Designing a minibinder against an archaeal nicotinamide-nucleotide adenylyltransferase

A negatively charged aspartate sits among the leucines of one helix in nicotinamide-nucleotide adenylyltransferase from the TACK group of archaea. That helix and its surroundings formed the site for an 85-residue helical minibinder. All structures and binding changes described here came from computer prediction, with nothing measured in the laboratory.

Target sequence: MDGLLIGRFQPFHLGHLDAVLFGLSRTENLFIGIGSSNKSNERKNPFSAEERTEMIISSIESSMIDRLKIFDIPDVDNHEKWTFEIDQIVPKYDVVFSNDEFTKTLFERRKIDVIPVVLKDREKFSGTNIRNLITDDKNWQDLVPRGTRKVLDKINAIERLKNL

Starting binder sequence: SEEEKARRRAELLAQARRLVALAKRSNEPQAKFIRGLAENPVQVLASGAAEGDSFGELEVIRNFLVENQPVLEEIDAERRRRGGQ

The starting design was the initial lead. Its second helix lay against the target's Leu21, Leu24, Ser25, Glu61 and Met64. Its third helix ran past the target's aspartate, Asp18, and reached Pro145 and Arg146. Each step made one or more substitutions in the binder and was compared with the current lead.

The first step put asparagine in place of Val44, and the modelled interface was essentially unchanged. This second-helix valine had only grazed the target's Arg146, and asparagine found no steady partner, so little was lost or gained.

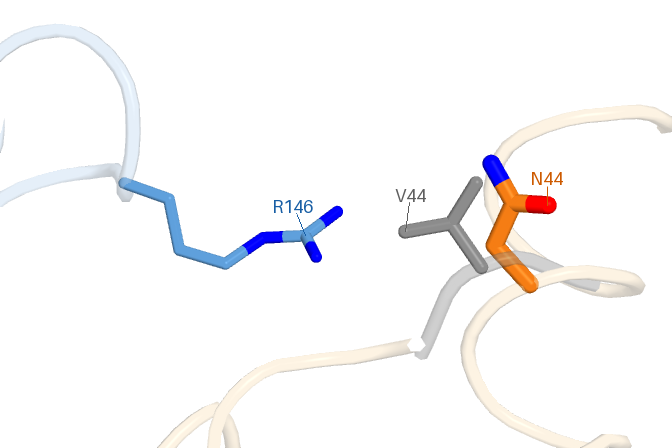
Asparagine in place of Val44 near the target's Arg146, with the old side chain gray, the new one orange and target residues blue. Here and below, any dashes link polar atoms that lie close in one sampled model; a bond that most other predictions lack is treated as absent in the text.

Valine in place of Ile61, on the third helix, ranked about the same as the lead. The shorter side chain gave up a marginal contact with the target's Leu21. The binder's Glu67 also no longer lay near the like charge of the target's Asp18, without any net benefit.

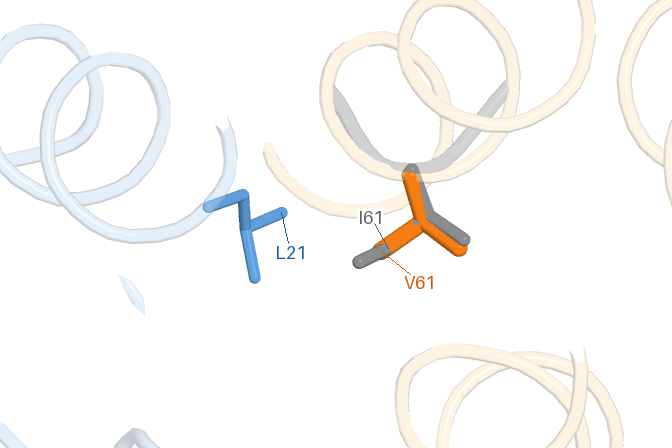
Valine in place of Ile61, with the target's Leu21.

Glutamine in place of Glu57 brought a large predicted loss. This third-helix glutamate had packed against the target's Pro145 and Arg146, forming both a salt bridge to the arginine and a hydrogen bond to its backbone. The variant could not be placed reliably on the target. Since glutamine has nearly the same shape but no charge, the negative charge was probably what mattered.

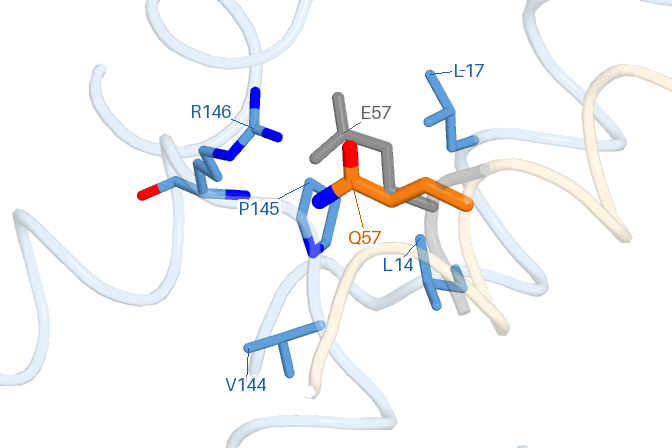
Glutamine in place of Glu57, with the target's Pro145, Arg146 and nearby residues.

With glutamine in place of Phe64, the modelled interface deteriorated. The ring, on the third helix, had rested on the target's Leu21, and without it the binder's position became uncertain. A polar amide is presumably a poorer cover for a leucine.

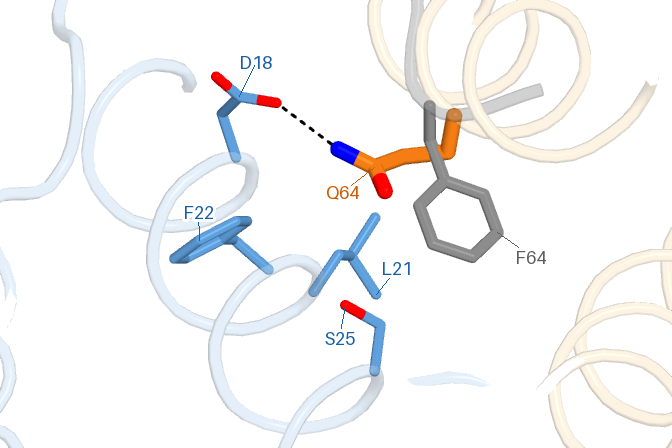
Glutamine in place of Phe64, with the target's Asp18, Leu21, Phe22 and Ser25.

Arginine in place of Val60 was predicted to destabilize the complex greatly. The valine had nestled against the target's Leu14, Leu17 and Asp18, and no dependable binding mode emerged for the variant. A long, charged side chain probably fitted badly into this compact, largely nonpolar spot.

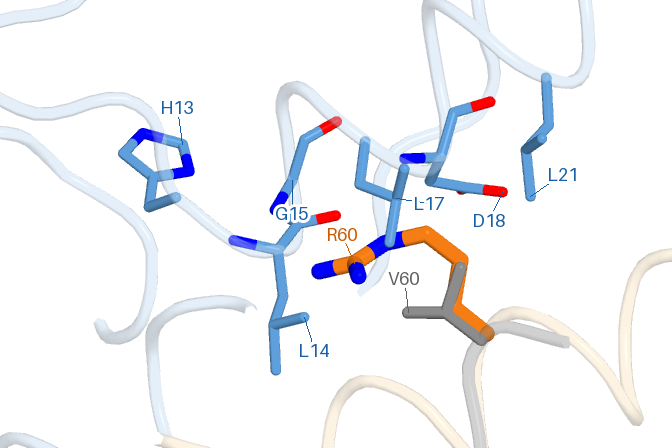
Arginine in place of Val60, overlaid on the lead's pose, with the target's Leu14, Leu17, Asp18 and Leu21.

Glutamate in place of Phe64 ranked far worse and again left the binder's placement unresolved. Like glutamine, it removed the ring from the target's Leu21. Its larger penalty may have reflected the added cost of a negative charge beside a leucine and near the target's Asp18.

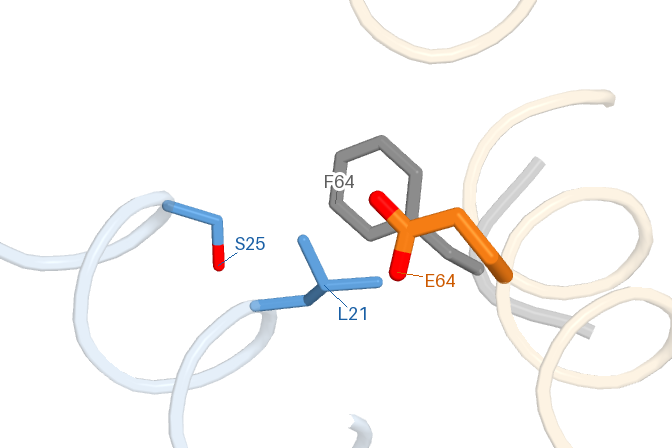
Glutamate in place of Phe64, overlaid on the lead's pose, with the target's Leu21 and Ser25.

The next step combined alanine in place of Gly56, glycine in place of Glu57, isoleucine in place of Asn63 and leucine in place of Phe64. The set was computed to be highly unfavorable, and gave no trustworthy complex. Gly56 had only brushed the target's Leu14 and Asp142, and Asn63 its Lys120. Losing the Glu57 salt bridge was a plausible cause, but these third-helix changes could not be separated.

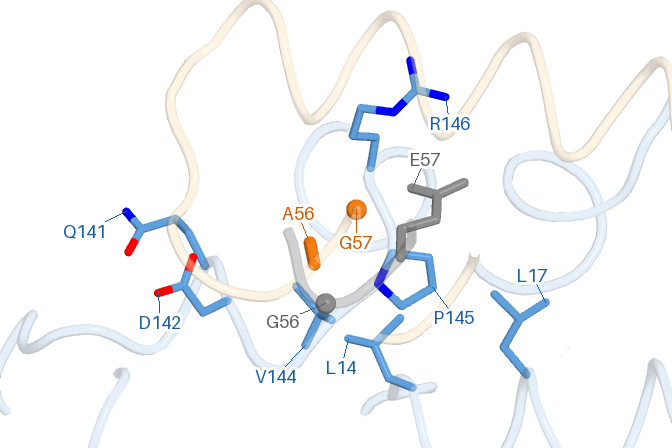
Glycine in place of Glu57 and alanine in place of Gly56, overlaid on the lead's pose, with the target's Leu14, Asp142, Pro145 and Arg146.

Isoleucine in place of Glu57 produced a large predicted loss, with no settled position for the binder. A hydrocarbon side chain might pack on the target's Pro145, but it can form neither a salt bridge nor a hydrogen bond with Arg146. As with glutamine, the carboxylate appeared to be the missing feature.

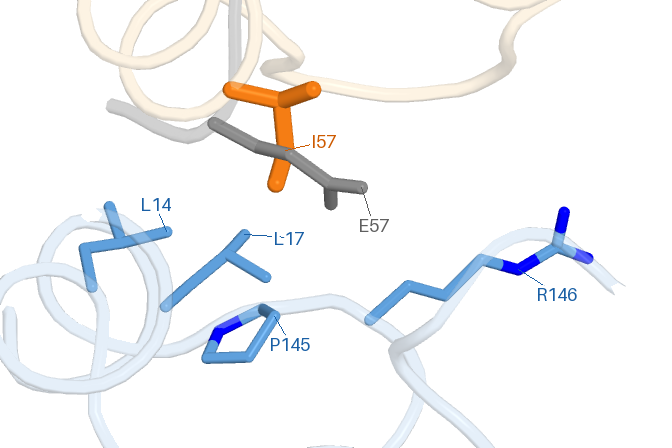
Isoleucine in place of Glu57, with the target's Leu14, Leu17, Pro145 and Arg146.

With leucine in place of Phe33, the modelled interface improved greatly. The second-helix ring had lain against the target's Leu24, Ser25 and Arg67, whereas leucine touched Ser25 and Met64. The smaller side chain may have let the helix settle more comfortably, since the neighboring Leu37 now reached the target's Leu24 and Ser25 as well as Leu21 and Met64. This variant became the current lead.

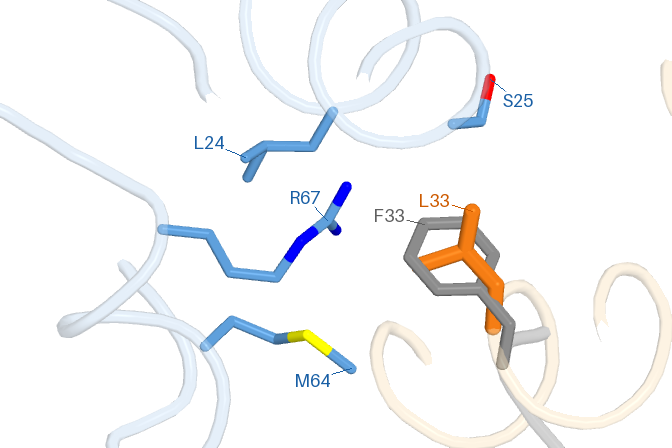
Leucine in place of Phe33, with the target's Leu24, Ser25, Met64 and Arg67.

Phenylalanine in place of Leu33, valine in place of Gly36, arginine in place of Glu57 and lysine in place of Glu67 together ranked far worse. No reliable pose was found. The set restored the less favorable ring, added bulk near the target's Met64 and put a positive charge opposite the target's Arg146. Any benefit from removing Glu67's repulsion with the target's Asp18 was hidden.

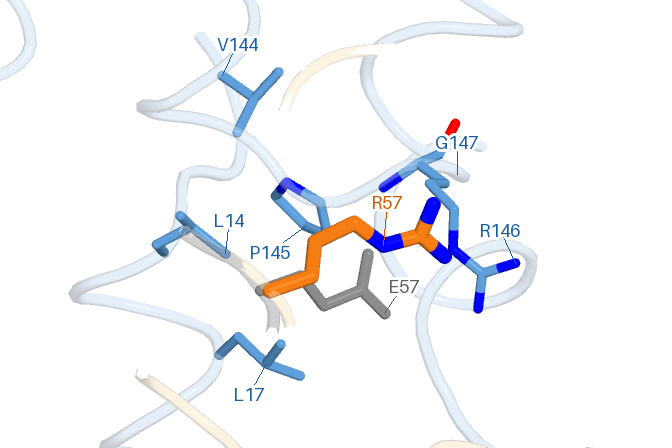
Arginine in place of Glu57, overlaid on the lead's pose, with the target's Pro145, Arg146 and nearby residues.

Another step introduced alanine in place of Leu45, glutamate in place of Asp53, serine in place of Gly56 and valine in place of Ile61. It was predicted to destabilize the complex severely. Glu53, in a binder loop, gained a salt bridge to the target's Arg146, and Ser56 hydrogen-bonded to the backbone of its Asp142. However, Leu45's packing on Arg146 vanished, as did Ile61's light touch on the target's Leu21. These contacts did not readily explain so large a decline.

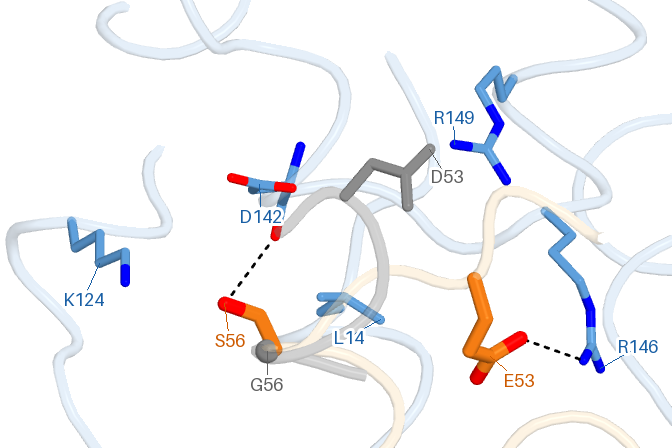
Glutamate in place of Asp53 and serine in place of Gly56, with the old binder overlaid on the new pose beside the target's Asp142, Arg146 and Arg149.

Threonine in place of Leu33, tryptophan in place of Leu37, lysine in place of Asn40 and aspartate in place of Leu45 gave a large predicted loss. All lay on the second helix, and the variant could not be positioned with confidence. The leucines had supplied nonpolar packing, and Asn40 had hydrogen-bonded to the target's Glu61. Crowding by tryptophan and the loss of nonpolar surface may both have contributed.

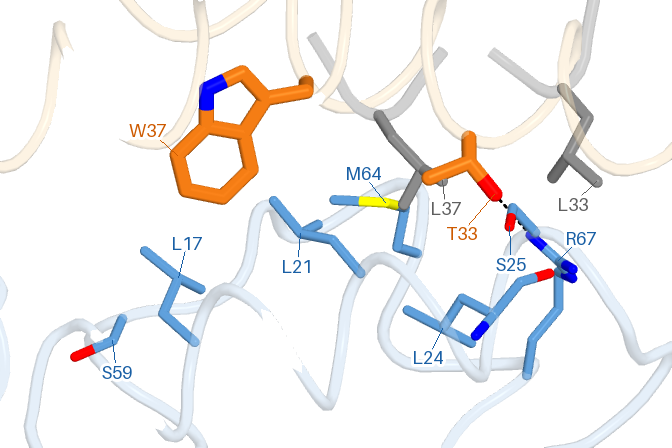
Tryptophan in place of Leu37 and threonine in place of Leu33, with the target's Leu21, Leu24, Ser25 and Met64.

The modelled interface deteriorated sharply with aspartate in place of Leu37, tyrosine in place of Asp53, alanine in place of Glu57 and glutamine in place of Asn63. The binding mode was again uncertain. Asp53 and Asn63 had been peripheral, so the likelier liabilities were a charge facing the target's Leu21 and Met64 and the loss of Glu57's bonds to its Arg146.

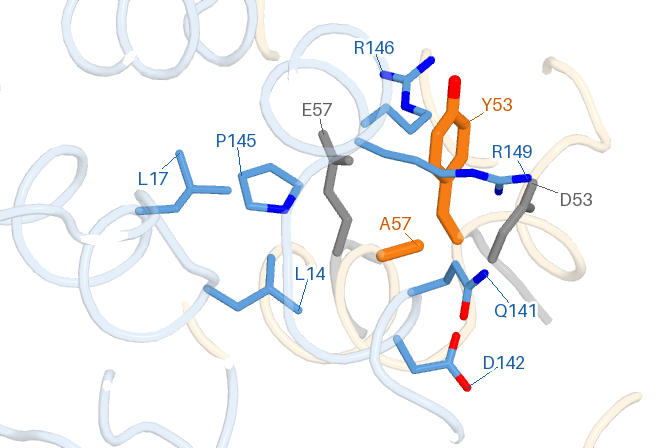
Alanine in place of Glu57 and tyrosine in place of Asp53, overlaid on the lead's pose, with the target's Asp142, Pro145, Arg146 and Arg149.

Leucine in place of Gly36, phenylalanine in place of Leu37, valine in place of Ile61 and glutamine in place of Phe64 were computed to be strongly unfavorable together. Gln64 hydrogen-bonded to the target's Asp18 and packed on its Leu21 and Phe22, while Leu36 only skimmed the target's Arg67. Phe37 kept contact with Leu21 and Ser25 but not Leu24 or Met64. The binder also lost Leu33's packing and Asn40's hydrogen bond, suggesting that the added bulk had displaced the second helix.

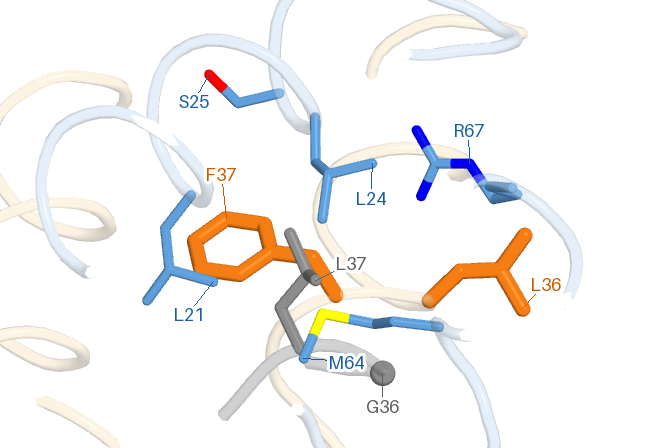
Phenylalanine in place of Leu37 and leucine in place of Gly36, with the target's Leu21, Leu24, Ser25, Met64 and Arg67.

Methionine in place of Leu37 ranked worse. It touched the same target residues as leucine, but the binder's Leu33 lost contact with the target's Met64, and its Leu45 with Arg146. Branched leucine may have seated the helix better than the longer, more flexible methionine.

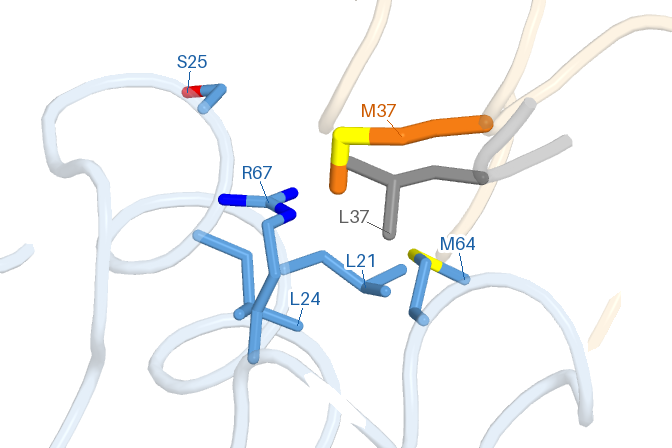
Methionine in place of Leu37, with the target's Leu21, Leu24, Ser25 and Met64.

Isoleucine in place of Pro41, asparagine in place of Val44, threonine in place of Ser47 and arginine in place of Glu67 brought a large predicted gain. Where glutamate had faced a like charge, the binder's Arg67 formed a salt bridge with the target's Asp18 and packed on its Phe22. Asn44 hydrogen-bonded to the target's Glu61. Ile41 gave up proline's contact with that glutamate, and position 47 still had no steady partner.

The binder also shifted. Its Leu33 moved from the target's Met64 to Thr27, its Asn40 switched from Glu61 to Ser63, and its Asp53 paired with Arg146 as Leu45 left that residue. The charge reversal was an appealing explanation for the gain, but it was never tested alone, and Asn44 by itself had made no difference in the starting design. All four substitutions were carried into the new lead.

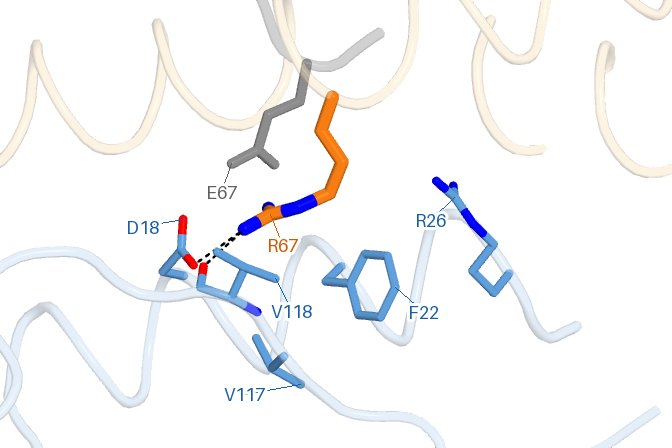
Arginine in place of Glu67, with the target's Asp18, Phe22, Arg26 and Val118.

Valine in place of Ala38, aspartate in place of Asn44, tyrosine in place of Arg67 and lysine in place of Arg80 were predicted to destabilize the complex. Positions 38 and 80 had no steady target contact before or after. Tyr67 hydrogen-bonded to the target's Asp18 and Arg26 and packed on Phe22 and Val118, and the binder's Phe64 regained contact with Leu21 and Ser25. Yet the salt bridge to Asp18 was gone, Asp44 faced the like charge of the target's Glu61, and the binder's Arg62 approached the target's Lys120. Poorer charge matching probably outweighed the extra packing.

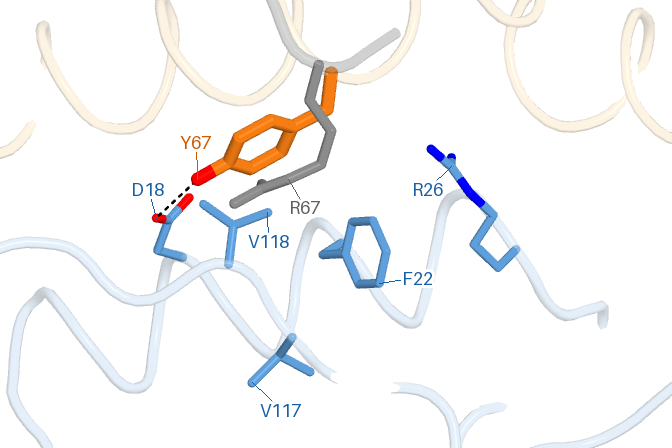
Tyrosine in place of Arg67, with the target's Asp18, Phe22, Arg26 and Val118.

Arginine in place of Val60, now made in the current lead, ranked worse, though by less than in the starting design. It kept valine's contacts with the target's Leu14, Leu17 and Asp18 and added a salt bridge to the aspartate. That bond apparently did not repay the cost of fitting a large, charged side chain against the leucines.

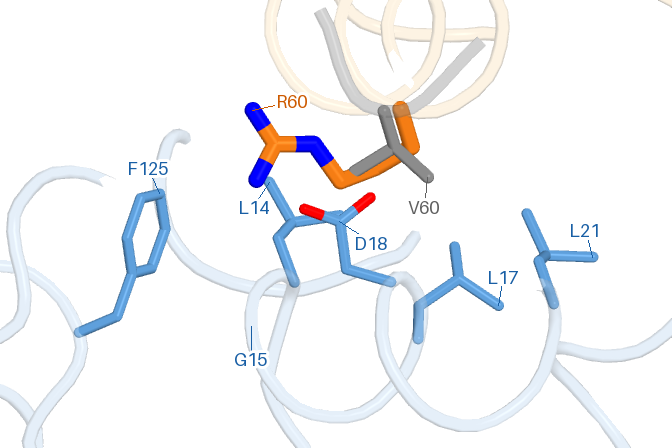
Arginine in place of Val60, with the target's Leu14, Leu17, Asp18 and Leu21.

The best design overall carried Leu33, Ile41, Asn44, Thr47 and Arg67. It ranked far better than the starting design, and its interface was predicted with confidence.

Final binder sequence: SEEEKARRRAELLAQARRLVALAKRSNEPQAKLIRGLAENIVQNLATGAAEGDSFGELEVIRNFLVRNQPVLEEIDAERRRRGGQ

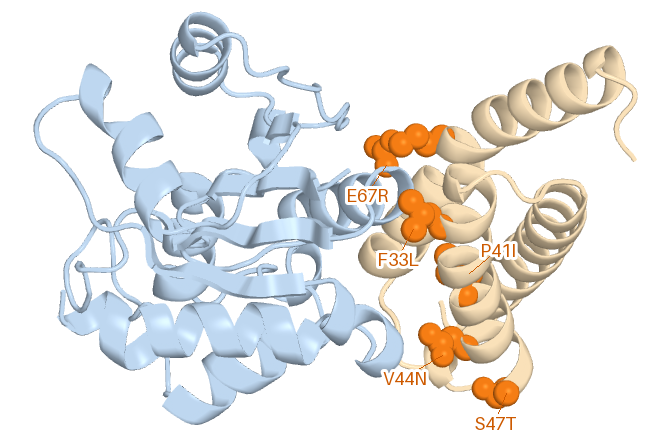
The final complex, with the target pale blue, the binder pale orange and the side chains that differ from the start as orange spheres.

For this target, the predictions favored modestly sized nonpolar side chains at binder positions 33, 37 and 60: leucine beside the target's Thr27, leucine against its Leu24, Ser25 and Met64, and valine against its Leu14 and Leu17. They also favored matched charges, most clearly glutamate at position 57, which in the final model bonded to the backbone of the target's Arg146 and paired with Arg149. With less direct evidence, they supported the binder's Asp53 opposite Arg146, its Arg67 opposite Asp18, and its Asn40, Asn44 and Asn68 as hydrogen-bond partners for the target's Ser63, Glu61 and Arg26, respectively. The changes they disfavored were removing the charge at binder position 57, a ring at 33, methionine at 37, arginine at 60 and, at least in the starting design, a polar or acidic residue at 64.